Engineer: The target is a bacterial acylphosphatase, and the binder is an antibody Fv.

Target sequence: MQHVHLLVKGRVQGVGFRFSAQQKAKEFNITGWVRNRNDGSVEIEAEGQDEDMTSFIEAIKQGPSPYAKITDVDIDEASTLEGYKAFDIK

Starting design: VH: EVQLVQSGAEVKKPGASVKVSCKASGYLFKFFAWHWVRQAPGQGLEWIGGIDLEDGKTVYRRKFQGRVTMTADTSTSTVYMELSSLRSEDTAVYYCARQRSSIGLAVWGQGTLVTVSS VL: DVQVTQSPSSLSASVGDRVTITCRSSQSLLNSDGDDRLSWYLHKPGKAPQLLIYEGSNRKSGVPDRFSGSGSGTDFTLTISSLQPEDFATYYCMQNYDTTFTFGQGTKVEIK

Backbone model:
């Protein structure tokens, strides 16, 4: 069971990214949230089982929306769980 | 809390090769670039090269080109650095480090002393 | 290759002193995304190096507030506002703008 924080850079706002990320989170049984940041990046908090998390991060890096262009994904592992129950768009 | 655990100290003769391992804890091994940095006695830190596991590309500092090979085994979450044609000036502590995005080298192994002596 | 040069090579200071270390790059480290590709590390004998400052001025989580980074482009400064006994170490800047990375030669900070 892992808790990770992702910061996604590139052309990632206004392209359906957050909705697509939520759909991928549901597919891989990931809880947490996604939001746009003022600097143009997208921020994700994610919790899930090890292999599910690997699949989710892979999907994010590939661009879950066909209009997104990912240039960088910062992955930061947290030491404790927040205990998210769903995956929300904020 | 990712931890990087390196293989033990090595003593080698000039002309030999050494292969140092760095095993990562955690499950996200394949999403990172991994680097090797050394410090010879009385010297500063020296970047040797890196391997990006997402695209498989390696980049080596020019002075090591042709003598160094960096590889990884995703099934064991282990990166390797092999340095050949060793000389006494290759005596150093060798560190592995995991790159964090564009930020830099955020997680480091404990270091491996390689001594090259006749 | 992008070169980075630190100054000074060493310094002696007392607890409570303000310490500044400079790092100068042979070319601009400012990336097109607006962030500088320059980081600062602390290295103590017998320990692995530790990341202190990234992107020129951002402090890594858990690093004390007395450490700050400033500068952009080619000229960068690490400042320790009030030197503590545990700050005795060698400090390095590193550029990660190029595909090859380069450390500065290091600045050894000695407590008087």
């Amino acid at each position: 069971m892992q808790h990770v924080h992702l910061l996604v850079k590139g052309r990632v706002q206004g392209v359906g990214f957050r909705f697509s990320a939520q759909q991928k989170a549901k597919e891989f049984n990931i809880t947490g949230w996604v939001r746009n940041r003022n600097d143009g990046s997208v921020e994700i908090e994610a919790e899930g089982q090890d292999e599910d998390m690997t699949s989710f991060i892979e999907a994010i890096k590939q661009g879950p929306s066909p209009y997104a262009k990912i240039t960088d994904v910062d992955i930061d592992e947290a030491s404790t769980l927040e205990g998210y129950k769903a995956f929300d768009i904020k | 809390e990712v931890q990087l655990v390196q293989s033990g100290a090595e003593v080698k003769k000039p002309g030999a090769s050494v292969k140092v391992s760095c095993k990562a804890s955690g499950y996200l091994f394949k999403f990172f670039a991994w680097h090797w940095v050394r410090q010879a006695p009385g010297q500063g830190l020296e970047w040797i090269g890196g391997i990006d596991l997402e695209d498989g590309k390696t980049v080596y500092r020019r002075k090591f080109q042709g003598r160094v090979t960096m590889t990884a085994d995703t099934s064991t979450s282990t990166v390797y650095m092999e340095l050949s044609s060793l000389r006494s000036e290759d005596t150093a502590v060798y560190y592995c480090a995991r790159q964090r995005s564009s930020i830099g080298l955020a997680v480091w192994g404990q270091g491996t002393l390689v001594t090259v002596s006749s | 290759d992008v070169q980075v040069t630190q100054s000074p090579s060493s310094l002696s200071a007392s607890v409570g002193d303000r310490v500044t270390i400079t790092c100068r790059s042979s070319q601009s480290l400012l990336n097109s995304d607006g962030d500088d590709r320059l980081s600062w590390y602390l290295h103590k004998p017998g320990k692995a190096p530790q990341l202190l400052i990234y992107e020129g001025s951002n402090r890594k989580s858990g690093v004390p507030d007395r450490f700050s980074g400033s500068g952009s482009g080619t000229d960068f400064t690490l400042t320790i506002s009030s030197l503590q006994p545990e700050d005795f170490a060698t400090y390095y800047c590193m550029q990660n703008y190029d595909t090859t990375f380069t450390f500065g030669q290091g600045t050894k900070v000695e407590i008087k």

Where does the antibody sit?

Analyst: Across a helix and the neighboring strands, including the acidic stretch from D72 to E77. All structures and binding effects here are computed estimates, untested by experiment. HC and LC mark the antibody's heavy and light chains, each numbered sequentially.

Engineer: What does HC E54Y do in CDR-H2?

Analyst: It comes out ahead in the prediction and becomes the running best. The glutamate forms a salt bridge with target K61. Tyrosine gives that up but lies against both K61 and E58 on the target helix, hydrogen-bonding to E58. Replacing an acid near another acid with a hydrogen-bond donor plausibly helps. LC E55 also gains a salt bridge with target K9.

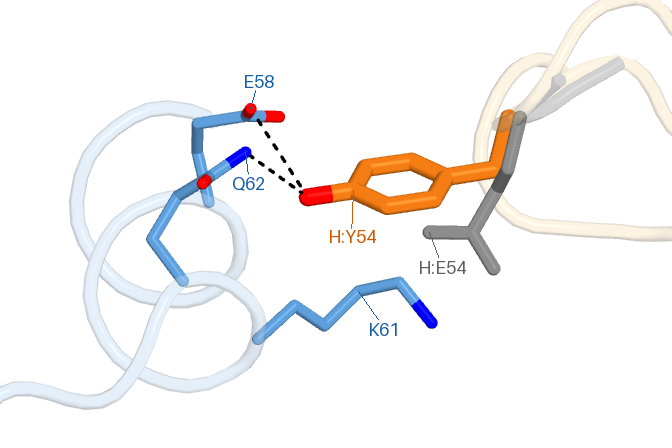
HC E54Y near target E58, K61 and Q62, with the old side chain gray, the new one orange and target residues blue. These views use one predicted model apiece and draw its polar contacts as dashes; the text counts only contacts that most of the models share.

Engineer: How about HC F31Y in CDR-H1 with HC R98T in CDR-H3?

Analyst: Predicted binding is greatly reduced, and the mutant has no reliable placement. In the running best, HC F31 rests on target T54, I57, E58, K61 and I75, while HC R98 pairs with target E77. Threonine cannot supply that charge, but either mutation could be responsible.

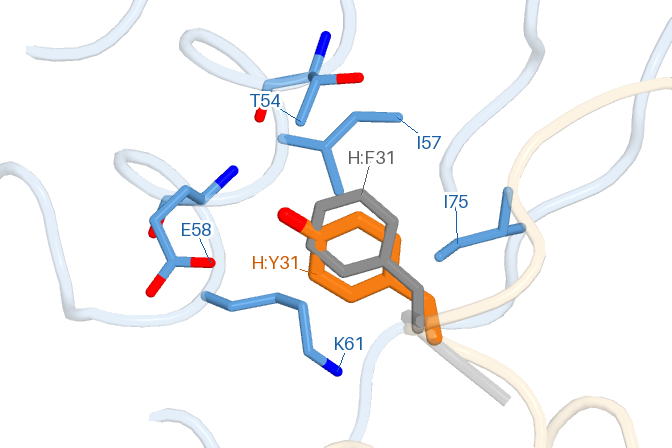
HC F31Y, laid onto the earlier design's pose, with target T54, I57, E58, K61 and I75.

Engineer: And LC L30I with LC R37K, both in CDR-L1?

Analyst: Predicted binding improves, so both carry forward. Neither position holds a steady contact before or after, yet hydrogen bonds appear from HC S102 to target D72 and from LC D33 to target T71. These conservative swaps may adjust how the loops sit.

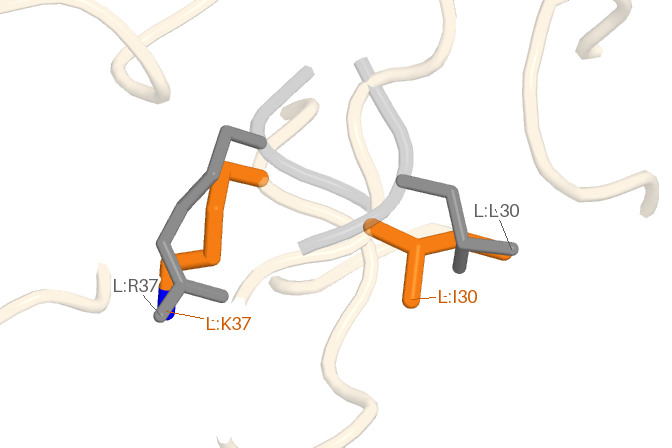
LC R37K and LC L30I, with no target residue close enough to draw.

Engineer: What happens with HC F31L, HC R100Q and LC I30L?

Analyst: That mutant falls far behind in the prediction. Leucine at HC 31 no longer reaches target K61. In CDR-H3, glutamine trades the arginine's salt bridges with target D74 and D76 for a hydrogen bond to the I75 backbone. HC Y54 also stops resting on target E58, while the restored LC L30 makes no lasting contact. Losing a positive charge beside an acidic strand looks costly, though its share is not isolated.

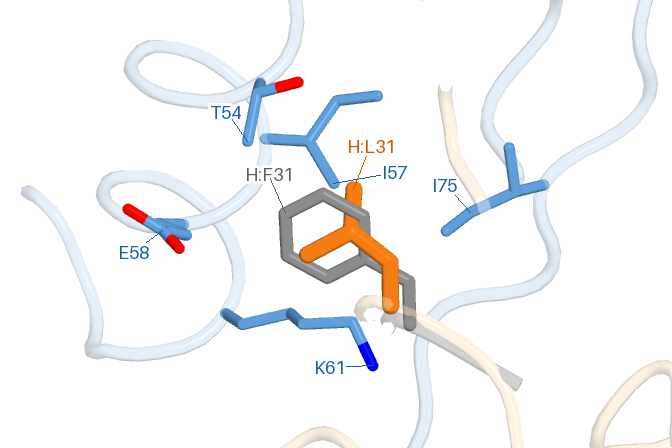
HC F31L among target T54, I57, E58, K61 and I75.

Engineer: What about LC D33Y in CDR-L1?

Analyst: Predicted binding is reduced. Aspartate hydrogen-bonds to target T71, whereas tyrosine only leans on it, and the bond from HC S102 to target D72 disappears. The added bulk apparently does not repay those polar contacts.

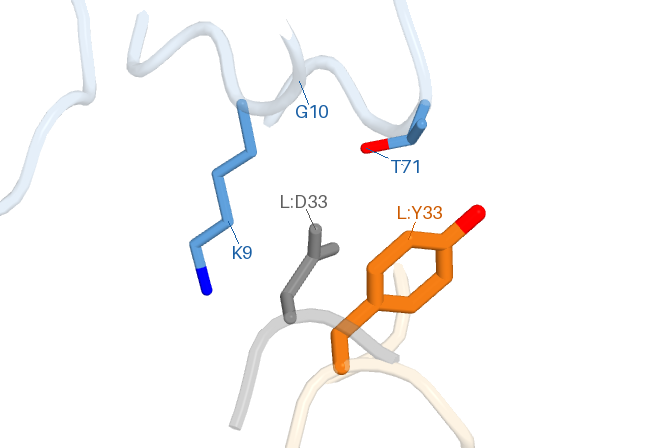
LC D33Y beside target K9, G10 and T71.

Engineer: How does HC Y54Q fare?

Analyst: It comes out behind in the prediction. Glutamine still touches target K61 but loses the tyrosine's packing and hydrogen bond with E58. HC K30 picks up a salt bridge to that glutamate, seemingly too little to replace a ring spanning both helix residues.

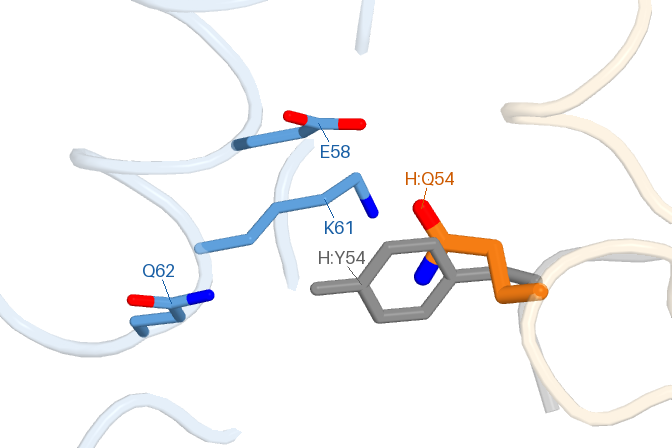
HC Y54Q with target E58, K61 and Q62.

Engineer: And HC F31Y alone?

Analyst: Predicted binding drops sharply. Tyrosine gains a hydrogen bond to target E58 but loses contact with T54. The backbones of HC Y27 and L28 gain bonds to target E77, and HC S101 gains one to the target V73 backbone, so extra hydrogen bonds are no guarantee. The hydroxyl probably fits poorly in the partly hydrophobic patch around target I57 and I75.

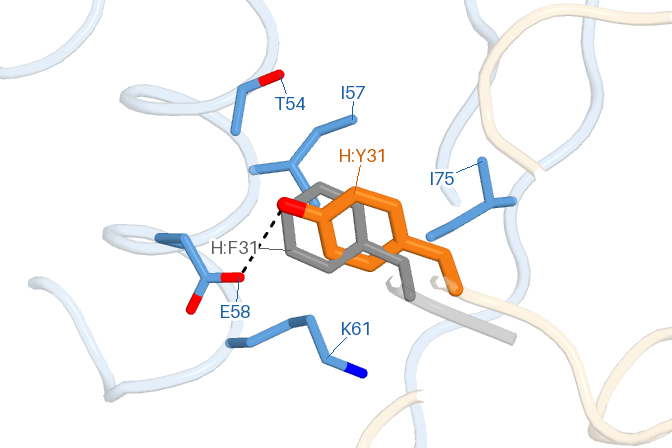
HC F31Y against target T54, I57, E58, K61 and I75.

Engineer: Suppose HC K30R, Y54E and R100Q come together.

Analyst: The prediction puts that mutant far behind. In CDR-H1, HC K30 only grazes target T54 and E58, and arginine makes a salt bridge to E58. HC S102 also gains hydrogen bonds to target K9 and D74. But HC 54 gives up target E58 for its old K61 salt bridge, and HC Q100 again swaps the D74 and D76 salt bridges for a bond to the target I75 backbone. Those losses likely outweigh the gains.

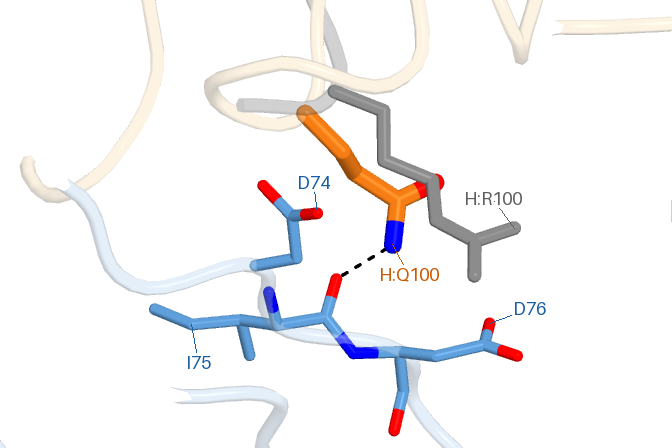
HC R100Q by target D74, I75 and D76.

Engineer: What of HC Y27K, F31N and S101K?

Analyst: Predicted binding is much reduced, with no trustworthy pose to read contacts from. The mutations remove the HC Y27 ring from target D50, the HC F31 ring from its patch, and the CDR-H3 serine that bonds to target D72. Adding lysines near acids does not seem to compensate.

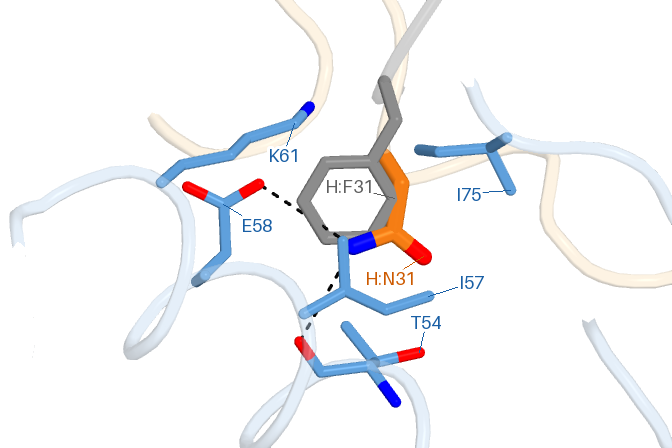
HC F31N with target T54, I57, E58, K61 and I75.

Engineer: And HC F31P with LC D35G?

Analyst: This mutant lands far behind in the prediction, and its docking is uncertain. Proline removes the aromatic ring and constrains the backbone, while glycine removes the CDR-L1 salt bridge to target K9. Either could unsettle the interface.

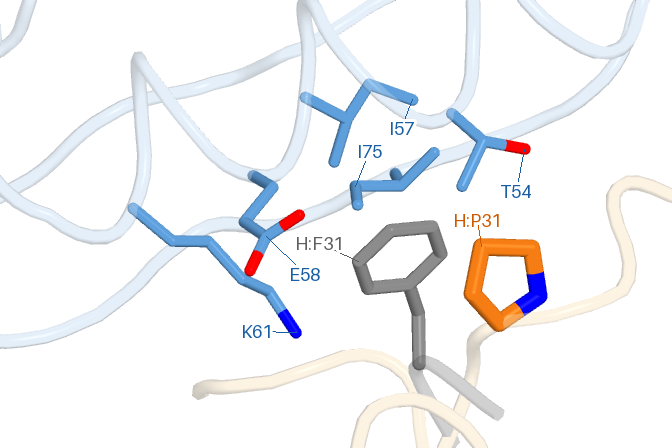
HC F31P near target T54, I57, E58, K61 and I75.

Engineer: What do HC Q99L and I103V do in CDR-H3?

Analyst: They improve predicted binding and join the running best. HC I103 only brushes target D74, and neither new side chain keeps a steady contact. Their neighbors shift: HC S102 takes over packing on D74 from HC S101 and bonds to it through its backbone, while HC S101 bonds to the target V73 backbone. The pair may seat the loop better along the strand.

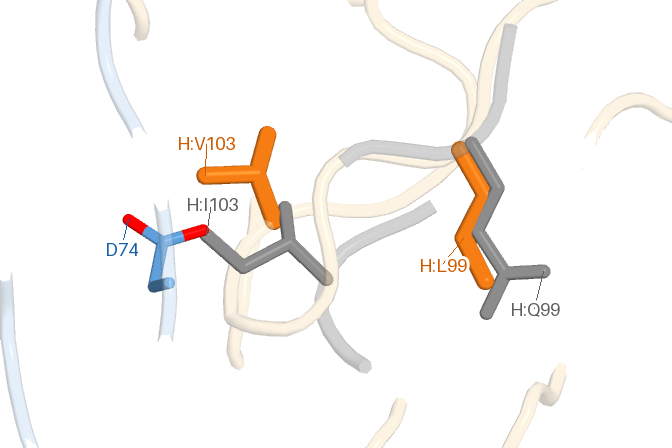
HC I103V and HC Q99L with target D74.

Engineer: How about HC F32Y in CDR-H1 with LC D33Q?

Analyst: Predicted binding is reduced. Tyrosine keeps the packing on target I75 and adds hydrogen bonds to its backbone and to E77. Glutamine stays against target K9 but bonds to the G10 backbone instead of T71, and HC S101 loses its bond to target V73. Losing the T71 bond echoes LC D33Y, though neither mutation can be singled out.

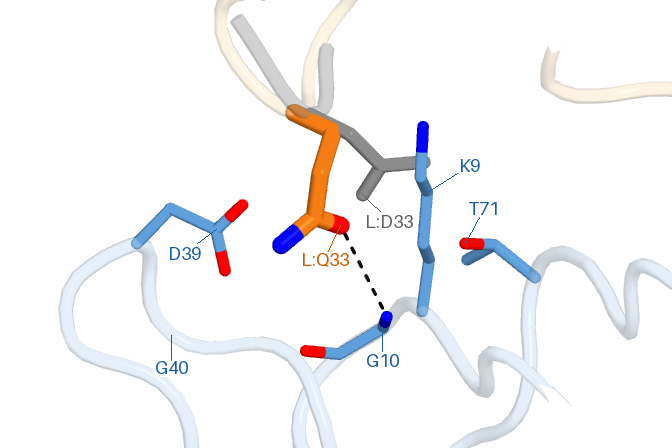
LC D33Q with nearby target residues, including K9, G10 and T71.

Engineer: And HC Y54E with LC D33N?

Analyst: It comes out far behind in the prediction. Glutamate again pairs with target K61 and leaves E58. Asparagine keeps the bond to target T71 but loses the contact with K9, perhaps for lack of a negative charge. The backbone bond from HC S102 to target D74 goes too. Both mutations may contribute.

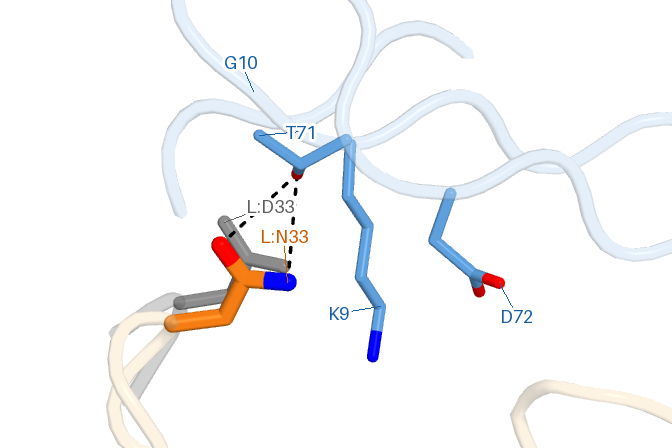
LC D33N beside target K9, G10, T71 and D72.

Engineer: What does LC Y97V do in CDR-L3?

Analyst: Predicted binding is essentially unchanged, and the running best stays. Neither residue steadily engages the target, which fits that result.

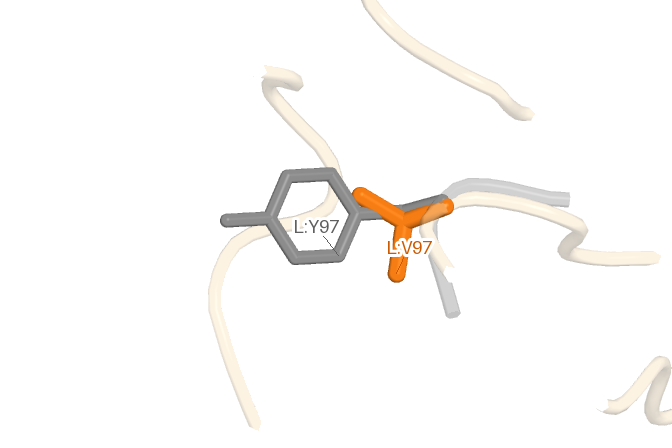
LC Y97V, with no target residue near enough to show.

Engineer: And LC Y97V together with HC D55N in CDR-H2 and LC K60F in CDR-L2?

Analyst: That mutant comes out ahead in the prediction, and all three are kept. None of these positions contacts the target consistently, before or after. HC R100 gains a hydrogen bond to the target I75 backbone, but the contacts do not explain which mutation helps or how.

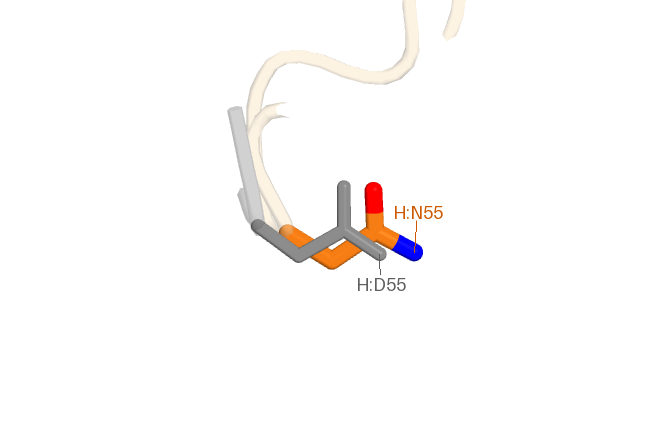
HC D55N, with no target residue within drawing range.

Engineer: Which design is best overall?

Analyst: That one, far ahead of the start in predicted binding and with a confidently modeled interface. It carries HC E54Y, D55N, Q99L and I103V, plus LC L30I, R37K, K60F and Y97V.

Final design: VH: EVQLVQSGAEVKKPGASVKVSCKASGYLFKFFAWHWVRQAPGQGLEWIGGIDLYNGKTVYRRKFQGRVTMTADTSTSTVYMELSSLRSEDTAVYYCARLRSSVGLAVWGQGTLVTVSS VL: DVQVTQSPSSLSASVGDRVTITCRSSQSLINSDGDDKLSWYLHKPGKAPQLLIYEGSNRFSGVPDRFSGSGSGTDFTLTISSLQPEDFATYYCMQNVDTTFTFGQGTKVEIK

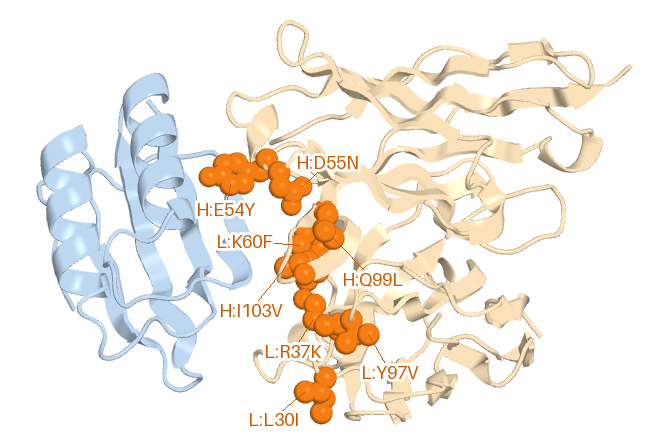
The whole final complex, target pale blue and binder pale orange, with side chains that differ from the start as orange spheres.

Engineer: So what does this target want from a binder?

Analyst: At the helix, the predictions favor aromatic rings: phenylalanine at HC 31 against target I57 and the adjacent strand's I75, and tyrosine at HC 54 across E58 and K61. HC Y27, L28 and F32 extend that packing.

Along the acidic strand, they favor arginines at HC 98 and 100 for target E77, D74 and D76, with serines at HC 101 and 102 for close hydrogen bonds. Around target K9 they favor the acids LC D33, D35 and E55, with LC D33 also bonding to target T71. Support for several of these comes only from contacts or combined mutations.

They disfavor replacing HC F31, even with tyrosine, giving up HC Y54 or LC D33, and combinations that strip the CDR-H3 arginines. With those anchors in place, further predicted gains come from loop positions that make little or no contact themselves.